# Designing a minibinder for a MarR family regulator

Target, a DNA-binding MarR family transcriptional regulator from Microbacteriaceae: MEAEQPADRPMPPFNATIALLTVSRSVERALAEALEPRGLNVRKYGILGHIASAPGLSLSELARRSGITVQSTHTLIGSLVAAGWVRSEVSANGRPAALSVTDAGTDLLAAVTADLAELDARLFATPAMRAVADALEGAMRERFEER

Starting binder, 94 residues: MSLREAAERIAEELEGVLRSGFFDEHRRSLEELKDLLARAEARKDERAIKALIVFISFFIQFYIFPFGPDGDIDRDEAPADFRRNFRRILREFR

The two are predicted to dock like this:
Amino acid sequence: MEAEQPADRPMPPFNATIALLTVSRSVERALAEALEPRGLNVRKYGILGHIASAPGLSLSELARRSGITVQSTHTLIGSLVAAGWVRSEVSANGRPAALSVTDAGTDLLAAVTADLAELDARLFATPAMRAVADALEGAMRERFEER
Amino acid sequence: MSLREAAERIAEELEGVLRSGFFDEHRRSLEELKDLLARAEARKDERAIKALIVFISFFIQFYIFPFGPDGDIDRDEAPADFRRNFRRILREFR
Repeated sequence: MEAEQPADRPMPPFNATIALLTVSRSVERALAEALEPRGLNVRKYGILGHIASAPGLSLSELARRSGITVQSTHTLIGSLVAAGWVRSEVSANGRPAALSVTDAGTDLLAAVTADLAELDARLFATPAMRAVADALEGAMRERFEER
Repeated sequence: MSLREAAERIAEELEGVLRSGFFDEHRRSLEELKDLLARAEARKDERAIKALIVFISFFIQFYIFPFGPDGDIDRDEAPADFRRNFRRILREFR
């Protein structure tokens, strides 16, 4: 703080792996805190988003996309149905359970989308954090292209 | 953030995706989504705006930033899912 020569200030010890994990945990905490007032956690938000973007997914497909077990997915869906955000309709022909987001669930997700856009703008407002966001976009593009 | 502001944010994200070329095999469809959102806004159809915001946000994010501990999107399945759900959205909010 007292240094008048920022360009000559010694670099603090830096390990990119540890720094990334530290920032990630801070962002994850902020995300969880933004979701909590609306009765969501990250897992419920993710499941709800998958259903919203692709109605009619089977339980096993949803579990696969969410990276959790079929049993865990079934439990989470039950809570989303109880909250009035998801409807489960058993099809007599050609489909097992058909999952869709209710109007209340769509209202919730639209509101959360707005909340998270505000969070994102806040978290990445400084020039340094904006540079991190830009680098993450580049890194994700590279990962996508490797597949 | 108001619904209008959220819609503007999502439209800006679509512009960024189109500019980047990230989903160029879906460029025409992404441009149609942007147009659908603009038309829903012009007629102040809040139900359509919310549904489009949700669809665009989660579909694009699940390609780029999958939620889940081990989640990745199968690149071969994702185009078929996008096409199917995109046609549904077009029919509903045309």

The site is mostly helical. Binder helix 3 lies across target Tyr45, Gly49 and Leu109 and reaches the acidic Asp103 and Asp107. Helix 4 faces target Pro55, Arg64 and Arg65, while binder loops meet target Met140 and Phe144.

All structures and outcomes here are computed, not measured. Each variant is built from and compared with the best design so far, called the reference.

## Helix 3 and its surroundings

What does F55M do in helix 3?

Prediction: The variant is expected to be a much weaker binder. Binder Phe55 only grazes target Ser53, and the variant has no reliable pose, so contacts do not explain the loss. The ring may support the binder's own fold.

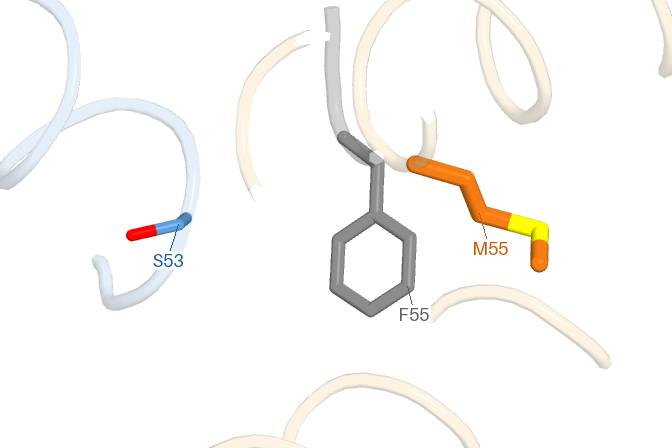
F55M, with the old side chain gray, the new one orange and target Ser53 blue. Here and below, any dashes link polar atoms that lie close in one sampled model; the text counts only contacts that most of the models share.

How does I10M/F58R/E77L/N85Y, spanning helices 1, 3 and 4, fare?

Prediction: A weaker binder is expected, with no dependable pose. Arginine puts a charge where binder Phe58 rests on target Tyr45, Gly49 and Leu109, and leucine cannot keep binder Glu77's salt bridge to target Arg64. Either could hurt, but neither is isolated.

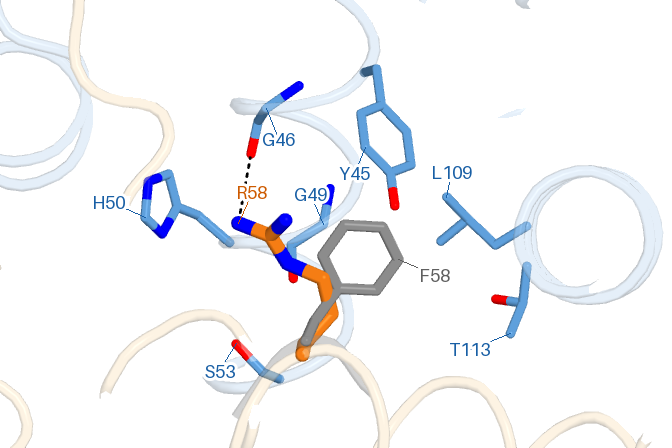
F58R with target Tyr45, Gly49 and Leu109.

What follows from F58Y/F65Y, in helix 3 and the next loop?

Prediction: This pair is expected to give a much weaker binder, and its placement is uncertain. Each change adds a hydroxyl, which may suit neither binder Phe58's largely nonpolar patch nor binder Phe65's contact with target Met140.

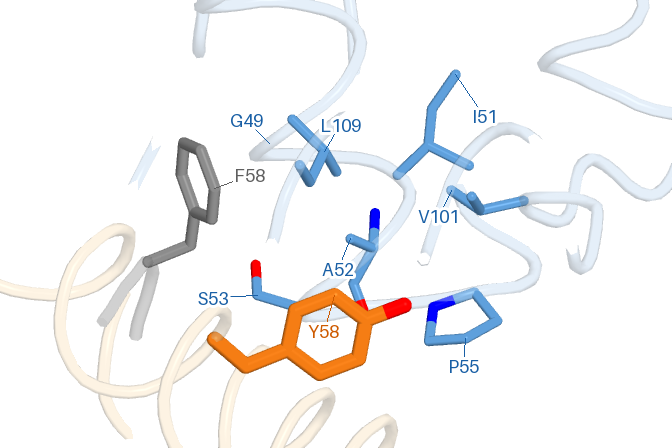
F58Y, laid onto the reference pose, with target Gly49, Ala52 and Leu109.

What about K50R/F62Y/F65H/R88Q, running from helix 3 to helix 4?

Prediction: A much weaker binder is expected. In the reference, these positions touch target Asp107, His50, Met140 and Pro55, respectively. More polar rings may pack less well, but without a trustworthy pose the cause stays open.

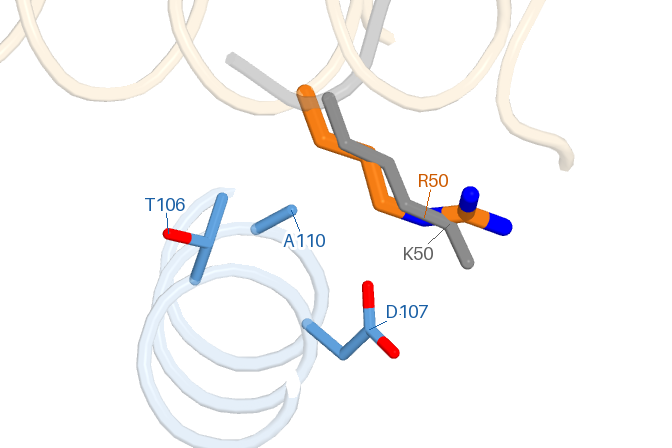
K50R with target Thr106, Asp107 and Ala110.

## The N-terminus, helix 1 and the following loop

How does M1E/I53L, at the N-terminus and in helix 3, compare?

Prediction: It is expected to be a much weaker binder and cannot be placed reliably. Binder Met1 lies against target Ala114, Ala117 and Glu118, where a glutamate might be repelled. Reshaping binder Ile53, beside target Thr113, could also contribute.

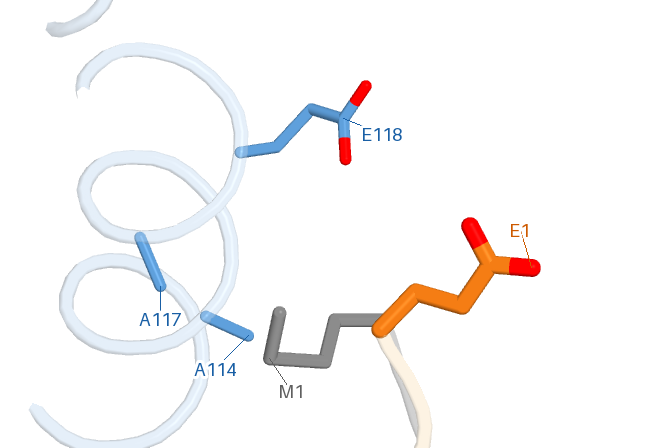
M1E with target Ala114, Ala117 and Glu118.

What does G21P do in the loop after helix 1?

Prediction: The variant is expected to be a stronger binder and becomes the reference. Binder Gly21 brushes target Arg141, whereas Pro21 has no lasting contact. Binder Phe22 and Ile53 also stop packing against target Arg141 and Thr113, respectively. Contacts do not explain the gain; proline may stiffen the loop in a useful shape.

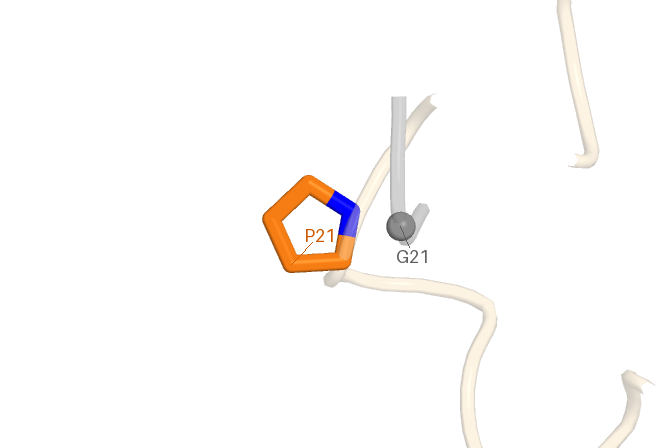
G21P, with the old binder laid onto the new pose and no target residue near enough to draw.

What happens with A6L/S20L, in helix 1 and the same loop?

Prediction: A stronger binder is expected, and both changes are carried forward. Binder Leu6 keeps alanine's contact with target Ala114 and adds Thr113. Binder Leu20 reaches target Phe144, where serine has no steady partner in the reference. Added nonpolar packing at either position could account for the gain.

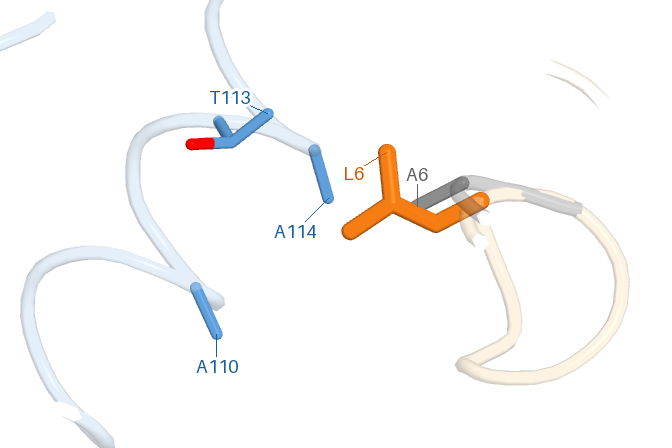
A6L with target Ala110, Thr113 and Ala114.

## Helices 3 and 4

How does A11R/F58H, in helices 1 and 3, fare?

Prediction: It is expected to be a weaker binder. Binder position 11 has no steady target contact either way. Binder His58 keeps phenylalanine's partners, adds target Ala52 and Ser53, and hydrogen-bonds to target Tyr45. This patch may value a nonpolar ring above extra contacts, though A11R could share responsibility.

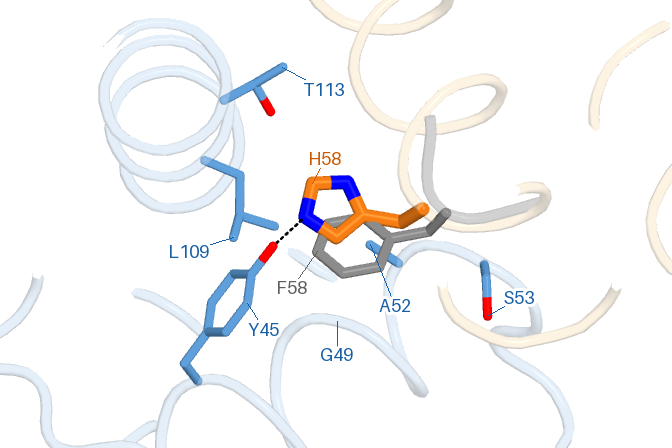
F58H with target Tyr45, Gly49, Ala52, Ser53 and Leu109.

What does I64Y/N85D, in helices 3 and 4, bring?

Prediction: The expected result is a weaker binder. Binder position 64 touches target Phe144 with either side chain. Binder Asp85 trades asparagine's hydrogen bond to the target Ser53 backbone for a salt bridge with target Arg65. Binder Arg84 now also sits near that arginine, so repulsion may offset the new attraction.

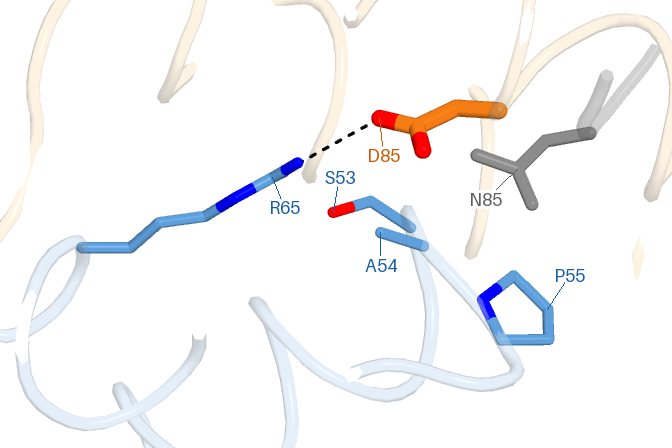
N85D with target Ser53, Ala54 and Arg65.

And I64Y alone?

Prediction: This variant is expected to be a comparable binder, and the reference stays. Tyrosine lies against target Phe144 as isoleucine does, which points to N85D as the likely liability in the preceding pair.

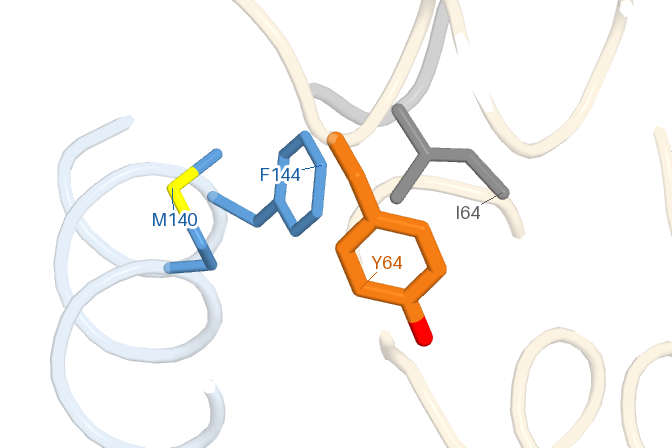
I64Y with target Met140 and Phe144.

## The flanks of the interface

What comes of L20R/Y63A/F67L/R88E, spread over the loops and helices 3 and 4?

Prediction: A weaker binder is expected. Binder Arg20 leaves target Phe144 for a salt bridge with Glu137, close to the target's like-charged Arg141. Binder Leu67 loses phenylalanine's packing against target Met140 and Arg143, and binder Glu88 loses target Pro55. Position 63 touches only lightly either way. Lost packing may outweigh the new bridge.

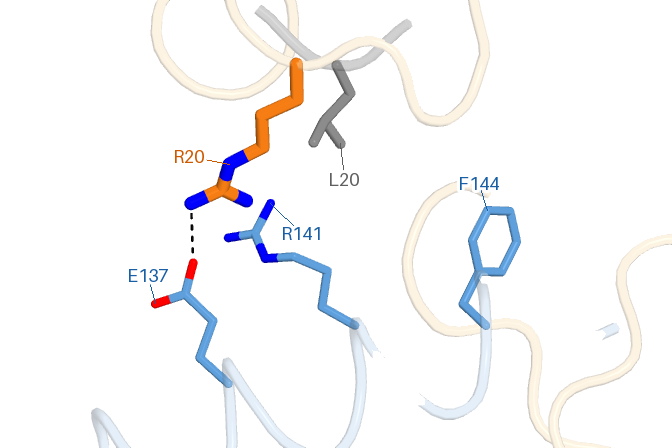
L20R with target Glu137, Arg141 and Phe144.

How does L6M in helix 1 compare?

Prediction: Methionine is expected to make a weaker binder. It keeps target Ala114 but loses Thr113, while binder Met1 and Lys50 lose packing against target Glu118 and Asp107, respectively. Branched leucine may fit this surface better than a flexible chain.

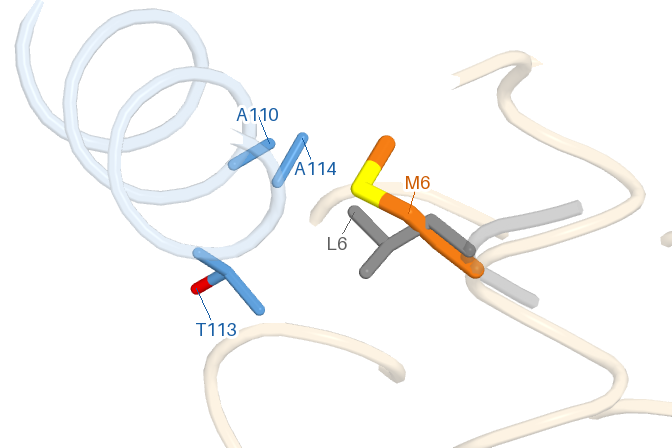
L6M with target Ala110, Thr113 and Ala114.

What about L6F/R47K/D76F/N85D, in helices 1, 3 and 4?

Prediction: The variant is expected to be a much weaker binder, and its pose shifts. Binder Phe6 keeps target Thr113 but loses Ala114, while binder Lys47 still pairs with target Asp103. Binder Asp76's salt bridge to target Arg147 disappears, as does binder Asn85's hydrogen bond. No single change can be blamed.

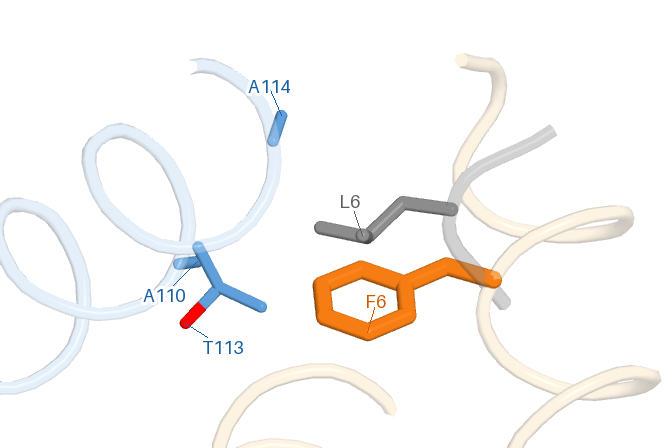
L6F with target Ala110, Thr113 and Ala114.

What does K50M do in helix 3?

Prediction: A much weaker binder is expected. Methionine preserves lysine's packing against target Asp107 and Ala110 but cannot form its salt bridge to Asp107. The charge here therefore seems important, even though binder Arg47 picks up a bridge to that aspartate.

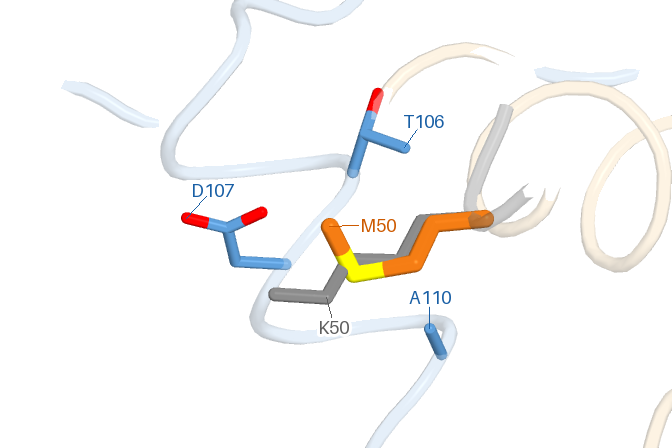
K50M with target Thr106, Asp107 and Ala110.

## The loops and helix 4

How does F22Y/N85L, in a loop and helix 4, fare?

Prediction: It is expected to be a weaker binder. Binder Tyr22 retains the contact with target Phe144. Binder Leu85 still touches target Ala54, but its side chain cannot hydrogen-bond to the Ser53 backbone, a plausible though unisolated cause.

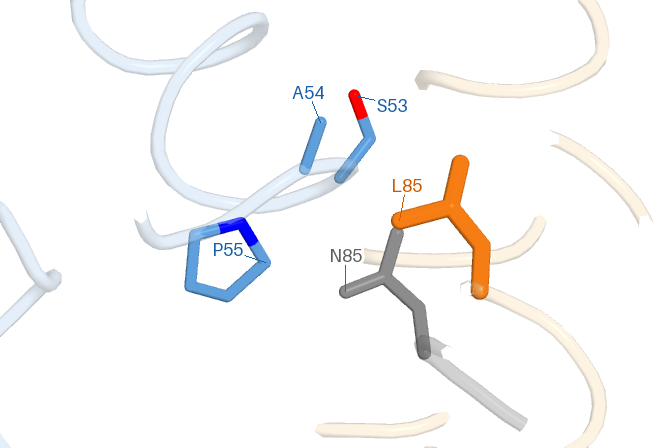
N85L with target Ser53, Ala54 and Pro55.

What follows from G16R/D24R/F67L/P79R, in helices 1, 2 and 4 and a loop?

Prediction: This combination is expected to be a stronger binder and becomes the reference. Binder Arg16 forms a salt bridge with target Glu137, where glycine has no steady contact. Positions 24 and 79 remain unengaged. Binder Leu67 gives up target Met140 and Arg143, while binder Pro66 gains target Phe144. Binder Glu77 adds a bridge to target Arg65 but nears the like-charged Glu61. The new bridges may help, though the changes are not separated.

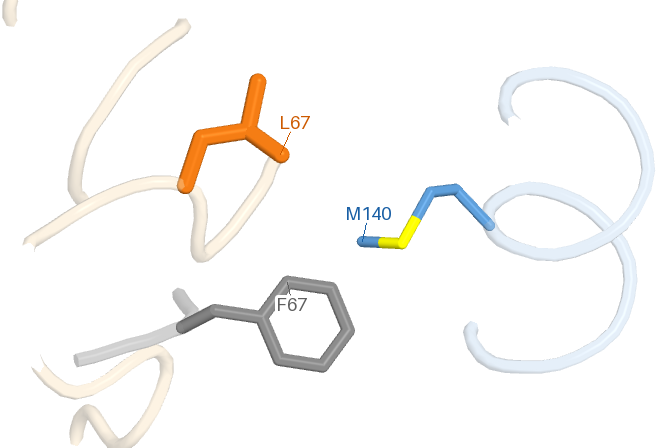
F67L with target Met140, the old binder laid onto the new pose.

What does R88E alone do in helix 4?

Prediction: A weaker binder is expected. Binder Arg88 rests against target Pro55, whereas glutamate finds no lasting partner. Shorter reach or reversed charge may be responsible.

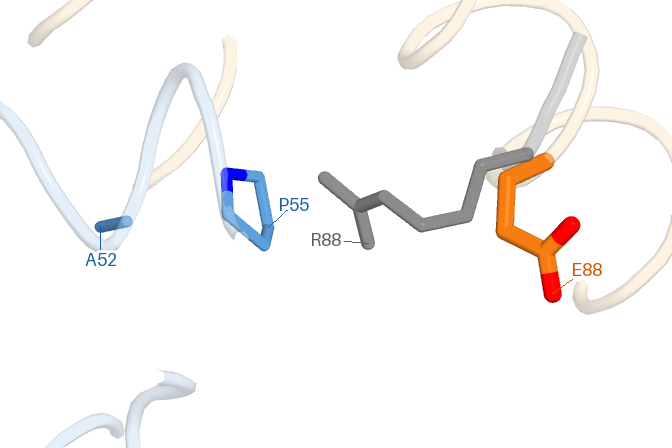
R88E with target Ala52 and Pro55.

How does I64Y/N85D fare on this reference?

Prediction: The pair is again expected to give a weaker binder. Binder position 64 only skims the target either way. Binder Asp85 swaps the hydrogen bond to target Ser53 for a bridge to Arg65, with binder Arg84 again near that positive charge, suggesting the same poor trade.

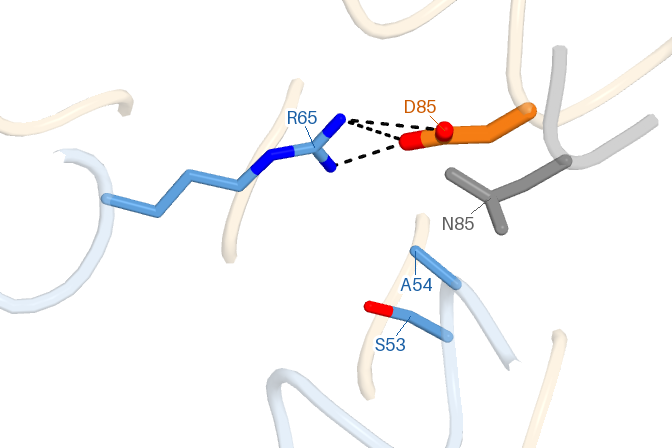
N85D with target Ser53, Ala54 and Arg65, the old binder laid onto the new pose.

## The whole interface

The best design carries A6L/G16R/S20L/G21P/D24R/F67L/P79R. It is expected to be a much stronger binder than the start, and its interface is modelled with confidence.

Final sequence: MSLRELAERIAEELERVLRLPFFREHRRSLEELKDLLARAEARKDERAIKALIVFISFFIQFYIFPLGPDGDIDRDEARADFRRNFRRILREFR

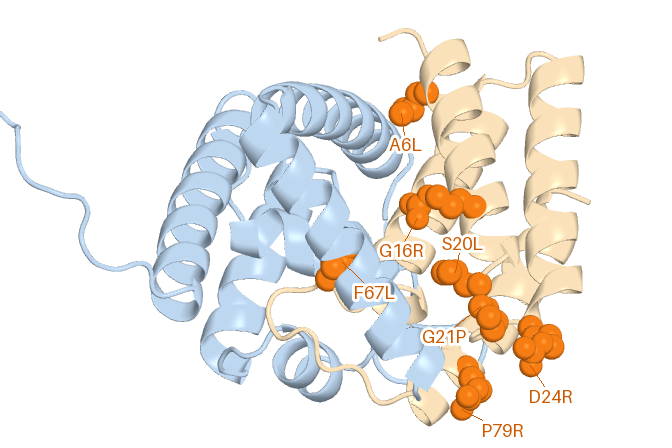
The final complex, with the target pale blue, the binder pale orange and side chains that differ from the start as orange spheres.

The predictions favor a nonpolar center, with binder Val54, Phe58 and Phe62 covering target Tyr45, Gly49, His50 and Leu109. Nearby, they favor leucine at binder position 6 against target Thr113 and Ala114, and proline at loop position 21. Binder Phe22, Phe65 and Pro66 gather around target Phe144.

Around this center, they favor complementary charges. Binder Lys50 opposite target Asp107 has the clearest support. The final model also pairs binder Arg47 and Arg16 with target Asp103 and Glu137, and binder Glu77 and Asp81 with the target's Arg64 and Arg65 patch. Helix 4 fares best with Asn85 hydrogen-bonded to the target Ser53 backbone and Arg88 against target Pro55.

The predictions disfavor methionine at binder positions 6, 50 and 55, and glutamate at 88. Less directly, through combined changes, they argue against more polar side chains at 58 and 65 and against replacing Asn85, even when that adds a salt bridge.